User: The target is a DUF6438 domain-containing protein from Cyclobacteriaceae.

Target sequence: MKITFYIFFFLTLLSCNKREEENISQKLNGFWFNDDKILLFRDSVMMHPIYEAPGLFEFTINDGMLIVKNTQEYFENIYDTCFVKLEKENELTLVIDDVGYTFKKFESTPSMNFHRLYFEIEPCHGFCPVFQVEIFPDGTVNFNGIEYTEIEGPKEYNLNIEIINELNNLLEVVKIIDYPDDKFSNPPDSPRFNMVVEYPNEIKISIIDGLFEGKYENIVRYFYFFERQLIENSP

Starting binder: MKKPKFIFYAYVDKEDLIEILEKEIEEMLEIIKEKLEENEKVDFEIEIGIKYDKEKGLAYLKLKLVVEEE

Folding the sequences together gives this model.
Amino acid sequence: MKITFYIFFFLTLLSCNKREEENISQKLNGFWFNDDKILLFRDSVMMHPIYEAPGLFEFTINDGMLIVKNTQEYFENIYDTCFVKLEKENELTLVIDDVGYTFKKFESTPSMNFHRLYFEIEPCHGFCPVFQVEIFPDGTVNFNGIEYTEIEGPKEYNLNIEIINELNNLLEVVKIIDYPDDKFSNPPDSPRFNMVVEYPNEIKISIIDGLFEGKYENIVRYFYFFERQLIENSP
Amino acid sequence: MKKPKFIFYAYVDKEDLIEILEKEIEEMLEIIKEKLEENEKVDFEIEIGIKYDKEKGLAYLKLKLVVEEE
């Protein structure tokens, strides 16, 4: 009887700890912003706002410590670590190299939804992925891997509605319609991207030779390894 | 209501600045022509921003067309 009582108590403690971790992860989900920096959490993956490696990466949180699994070949395959603290329901702090960054939750209201999204990365001097992707609101995706991509050549995918909603939120959090001019930067060696966003009612946004820095960095960070999202989130 | 209909951002080499600007202005003008044919009353706002750095040989273009229909 005493042994059974201790086992039940121990199992209860384990269940509570697991529930707390799941609740924190759910509270983190979505976009967060700090001036020009954008952070995304989606279940077990995230887009880091400052981290040198672009893309979405797996992460874990243990006792306020956020550990990012970086598997990109050009960045060492090490776990990057920072502290994360949810200050309020809509405010969090990341501590990276003893520097704190406070982010506000992006809370989207109903807004415009794209009718067509086109994105491509141009060839660079290094090993950047070169691809074209076209995305529709029904989840249809046309992908064309050209160079340094796992997916080679044209292929069709389907994304669930949650990823399509995430894309619309990305376009809003970066303020694509009214993206402010930044300081004129000097980026001749950076890779370039092209993007077209078409909204209902004949609204069209074109970006030609967008740079991997300044105001466009957040767009590129999201799309740089987009093929992984196609592989992982396709039925 | 005011609705953006055309938004264009580009970093361009100085040698291509005028050619690209002309091409994109032509696209805006086609939209304007269509809206003039569709509406008895319509207003347009056009924003053109050009930042140019001769030493770097680069320019930044921002073009925006807003249409206000009755």

No assay stands behind any of this; all structures and effects on binding are model predictions.

The first design changes binder Asp53, which packs on target Phe184, to Gln. What happens?

Reply: The substitution is predicted to be neutral. Gln53 also rests on Phe184, so removing the charge apparently matters little. The starting binder is retained.

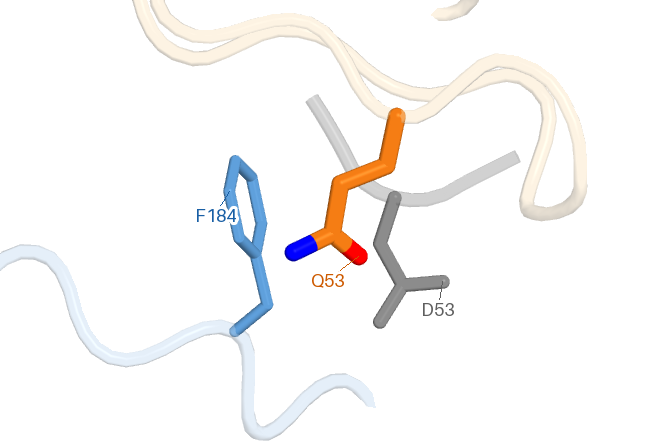
Asp53 to Gln beside target Phe184, with the old side chain gray, the new one orange and target residues blue. These views use one predicted model apiece and draw its polar contacts as dashes; some don't hold up in repeat predictions, and the text doesn't count them.

User: What about Ala10 to Val with Lys64 to Leu? Ala10 grazes target Ile208, and Lys64 has no steady target contact.

Reply: This design is predicted to bind more weakly and is dropped. It has no reliable pose, leaving the cause unclear.

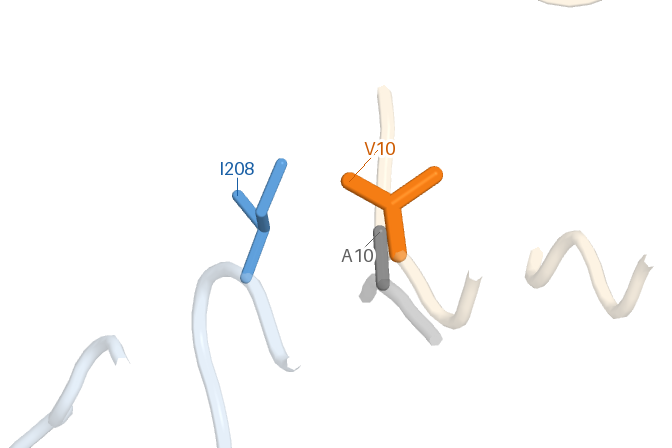
Ala10 to Val near target Ile208.

User: Next come Pro4 to Ile, Lys5 to Glu and Ala59 to Trp. On the target, Pro4 packs on Ile177 and Ile203, and Ala59 brushes Phe184. Lys5 touches Glu202 and hydrogen-bonds to the Asn201 and Lys204 backbones.

Reply: Together they are predicted to be deleterious, so none is kept. The pose is uncertain. Glu5 might repel target Glu202, but any of the three could be responsible.

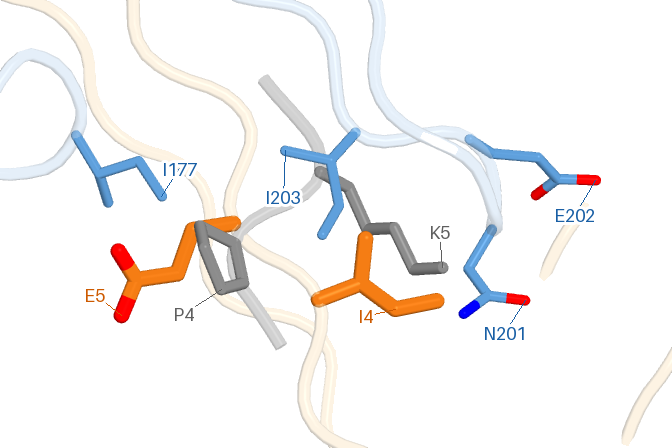
Lys5 to Glu and Pro4 to Ile, overlaid on the earlier pose near target Ile177, Asn201, Glu202 and Ile203.

User: And Phe8 to Leu with Tyr11 to His? Phe8 lies against target Ser206 and Ile208, and Tyr11 against target Phe184 and Leu211.

Reply: The pair is predicted to strengthen binding, giving the best design so far. Leu8 keeps the same partners. His11 leaves Phe184, holds Leu211 and forms a backbone hydrogen bond with Ile208. Extended strand pairing may help, though neither substitution is tested alone.

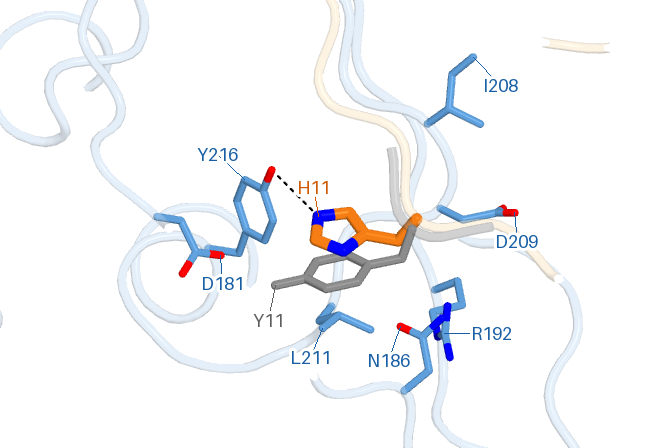
Tyr11 to His near target Ile208, Asp209 and Leu211.

User: From there, what about His11 to Ile with Asp53 to Val? His11 contacts target Ile208 and Leu211, while Asp53 sits on target Phe184.

Reply: This design is predicted to bind more tightly, and both substitutions carry forward. Ile11 keeps those contacts and adds target Asp209; Val53 stays on Phe184. Both branched side chains favor strands and suit nonpolar neighbors, which may explain their joint effect.

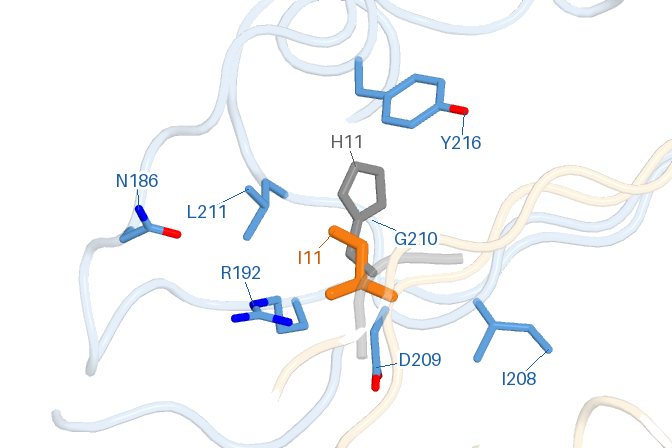
His11 to Ile near target Ile208, Asp209 and Leu211.

User: How does Tyr9 to His fare? Tyr9 packs on target Tyr179, Pro180 and Tyr216, and its backbone pairs with Ser206 and Ile208.

Reply: It is predicted to weaken binding greatly, and no dependable pose emerges. With these neighbors, the smaller ring may fill the site poorly. Tyr9 stays.

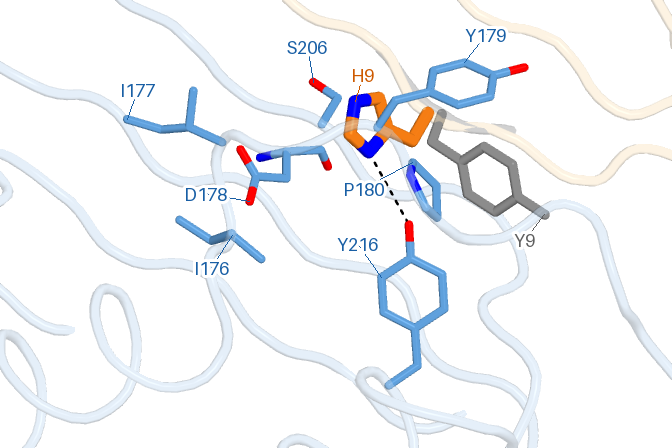
Tyr9 to His near target Tyr179, Pro180 and Tyr216.

User: What about Ile11 to Tyr? Ile11 touches target Asp209 and Leu211 and pairs with the Ile208 backbone.

Reply: This is predicted to be deleterious, so Ile11 remains. Tyr11 hydrogen-bonds to target Asp182 and reaches Phe184, Gly210 and Tyr216. However, binder Ile7, Tyr9 and Ala10 lose packing on target Tyr179, Pro180 and Ile208, respectively. In this setting, the ring may shift the strand.

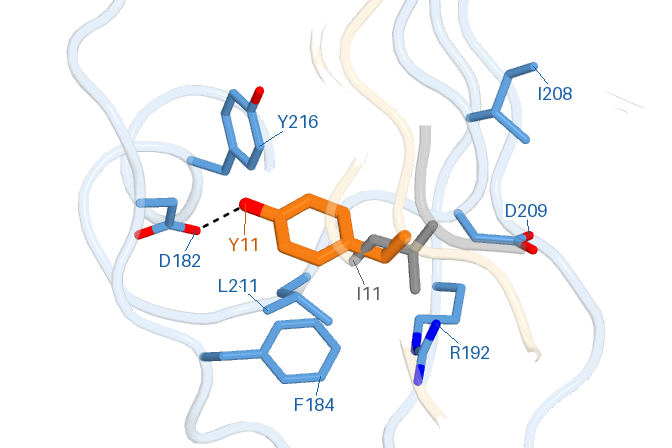
Ile11 to Tyr near target Asp182, Phe184, Leu211 and Tyr216.

User: Binder Leu61 has no lasting contact with the target. What does Leu61 to Phe do?

Reply: The design is predicted to bind far more weakly and is set aside. Its pose is unresolved, and interface contacts offer no explanation; perhaps the ring crowds the binder's own core.

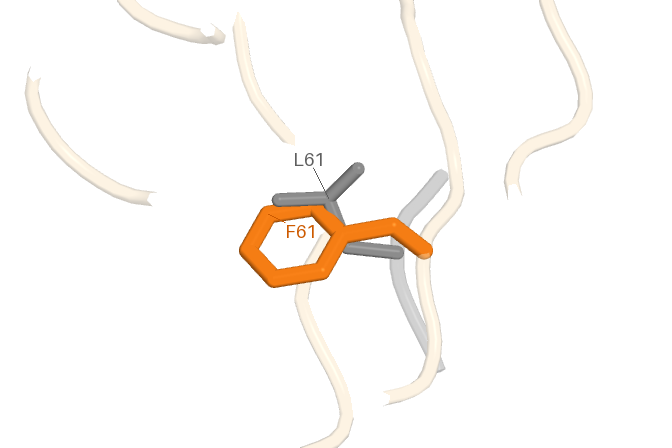
Leu61 to Phe, with no target residue close enough to draw.

User: And Leu63 to Phe? The Leu63 backbone hydrogen-bonds to target Tyr179.

Reply: Binding is predicted to weaken sharply, again without a trustworthy pose, so Leu63 stays. Phe has the same backbone groups, which suggests its bulk disturbs the strand's position.

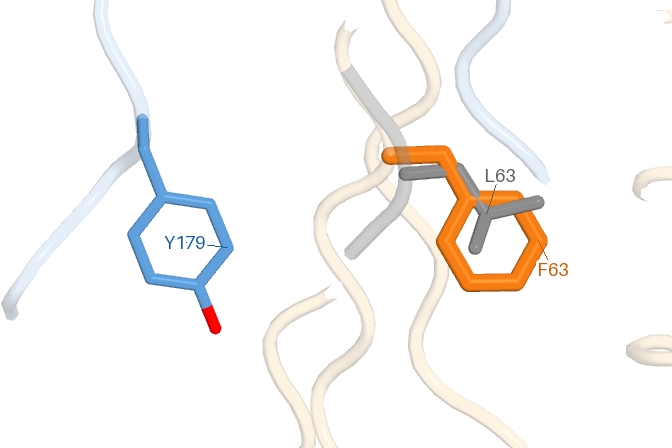
Leu63 to Phe near target Tyr179.

User: Now combine Tyr9 to His, Ile11 to Tyr and Tyr60 to Ser. On the target, Tyr9 packs on Tyr179, Pro180 and Tyr216, Ile11 on Asp209 and Leu211, and Tyr60 on Phe184.

Reply: The combination is predicted to be beneficial and becomes the best design so far. His9, Tyr11 and Ser60 all hydrogen-bond to target Asp182. His9 keeps its predecessor's packing and also bonds to Tyr216, while Tyr11 adds Phe184, Gly210 and Tyr216.

Since His9 and Tyr11 each fared worse alone, context matters. Shrinking residue 60 may make room for a shared polar network, but Ser60 is never tested separately.

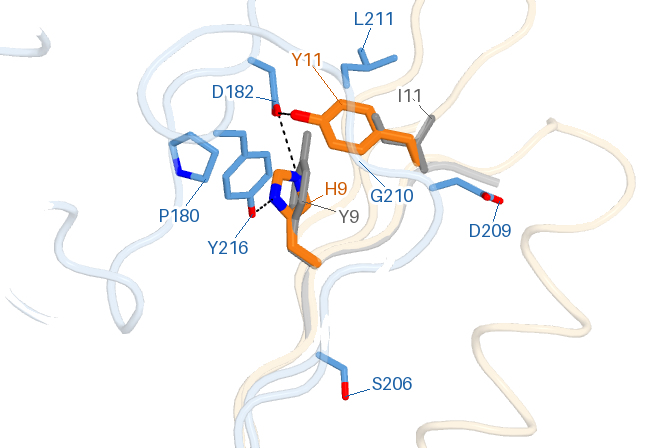
Tyr9 to His and Ile11 to Tyr near target Pro180, Asp182, Leu211 and Tyr216.

User: What about Phe6 to Tyr? Phe6 only skims target Lys204.

Reply: It is predicted to strengthen binding and is kept. Tyr6 packs on Lys204, while binder Ser60 and Lys64 gain packing on target Asp182 and Tyr179, respectively. A ring with a polar tip may suit lysine's long chain and charged end.

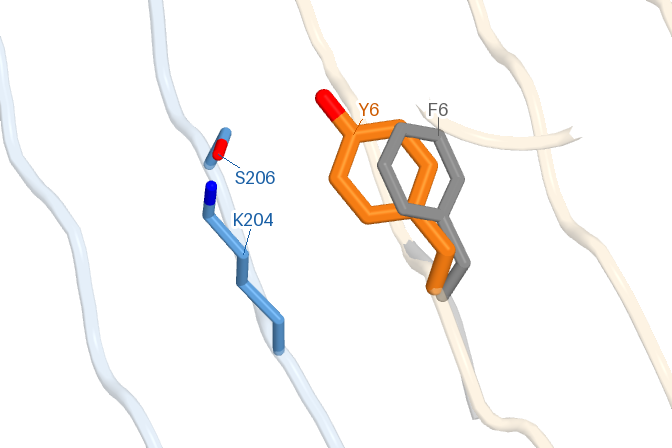
Phe6 to Tyr near target Lys204 and Ser206.

User: Consider Tyr6 to Leu, Tyr11 to Ser and Lys62 to Tyr. Tyr6 rests on target Lys204, and Tyr11 bonds to target Asp182 and packs around Phe184 and Leu211. Lys62 forms a salt bridge with Asp182, touches Tyr179 and bonds to the Pro180 backbone.

Reply: This design is predicted to bind much more weakly and is discarded. Leu6 still meets Lys204, but Ser11 packs only on target Ser185, and Tyr62 on target Asp181. Binder His9 and Ser60 also lose their Asp182 bonds. That network's collapse is a likely cause, though no single substitution can be blamed.

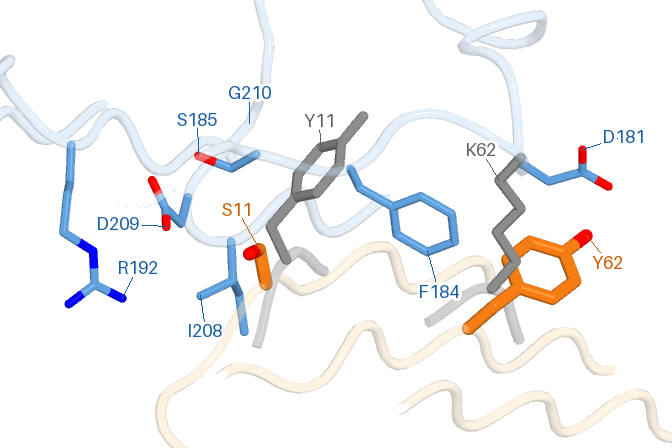
Tyr11 to Ser and Lys62 to Tyr near target Asp181, Phe184 and Ser185.

User: What about Lys62 to Val alone, given the lysine's contacts with target Tyr179, Pro180 and Asp182?

Reply: It is predicted to be strongly deleterious, so Lys62 stays. Val62 still touches Tyr179, but the salt bridge and Pro180 bond disappear, as does binder Leu63's bond to Tyr179. This position probably needs lysine's reach and positive charge.

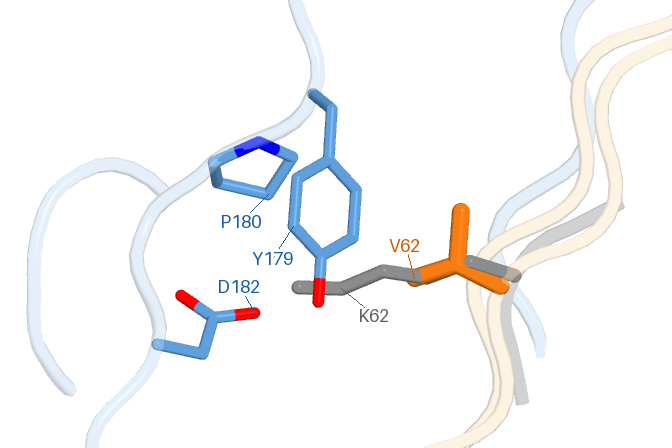
Lys62 to Val near target Tyr179, Pro180 and Asp182.

User: And His9 to Ile, Tyr11 to His and Glu24 to Met? His9 bonds to target Asp182 and Tyr216, Tyr11 also bonds to Asp182, and Glu24 lightly touches target Ile208.

Reply: They are predicted to weaken binding substantially and are not adopted. Ile9 packs on target Pro180 and Ile207, His11 on target Phe184, Leu211 and Tyr216, and Met24 has no steady partner. Strand pairing at 9 and 11 survives, but neither bonds to Asp182, which plausibly contributes to the decline.

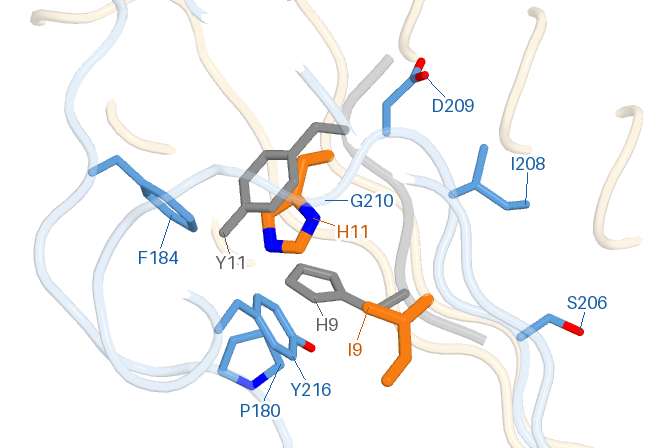
Tyr11 to His and His9 to Ile near target Pro180, Phe184, Ile208 and Tyr216.

User: What does Lys5 to His do? Lys5 packs on target Glu202 and bonds to the Asn201 and Lys204 backbones.

Reply: The design is predicted to bind far more weakly, so Lys5 is retained. His5 keeps only the Lys204 pairing, and binder His9 and Tyr11 lose their bonds to target Asp182. The shorter, mostly neutral histidine may anchor this end poorly, letting the strand shift.

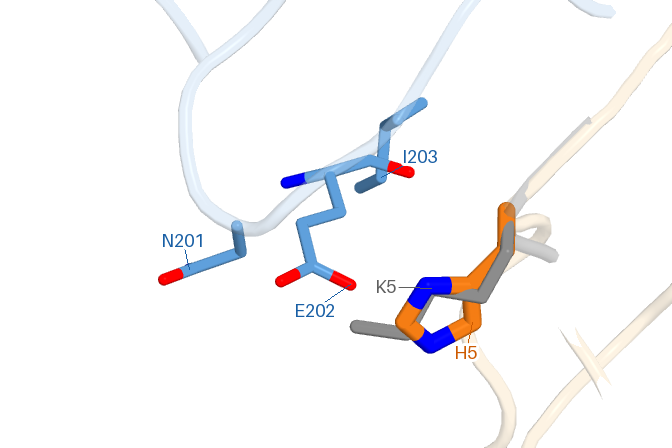
Lys5 to His near target Asn201, Glu202 and Ile203.

User: Which design is best overall, and what does this target want?

Reply: The best carries Phe6 to Tyr, Phe8 to Leu, Tyr9 to His, Asp53 to Val and Tyr60 to Ser, with Tyr11 restored. It is predicted to bind far more tightly than the start, with a confidently modelled interface.

Final binder: MKKPKYILHAYVDKEDLIEILEKEIEEMLEIIKEKLEENEKVDFEIEIGIKYVKEKGLASLKLKLVVEEE

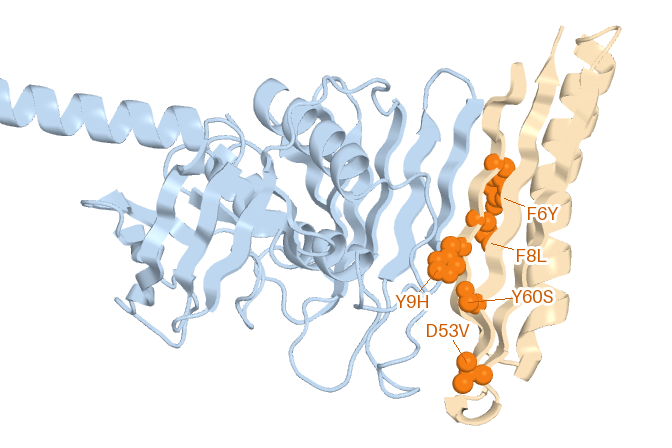
The final complex, with the target pale blue, the binder pale orange and side chains differing from the start as orange spheres.

The predictions favor a binder strand, residues 5 to 11, paired with the target backbone at Lys204, Ser206 and Ile208. Along it, they favor Lys5 beside target Glu202, Tyr6 against Lys204, nonpolar Ile7 against Ile177, Tyr179 and Ile205, and Leu8 and Ala10 on Ile208.

Target Asp182 appears to want a cluster of partners: hydrogen bonds from binder His9, Tyr11 and a small Ser60, plus a salt bridge from Lys62. Around that, binder Tyr11, Val53 and Leu58 cover target Phe184, while binder Glu27 and Lys35 complement the charges of target Lys204 and Glu202.

The predictions argue against replacing binder Lys5 or Lys62, enlarging Leu61 or Leu63 to Phe, or introducing His9 or Tyr11 without the rest of their cluster.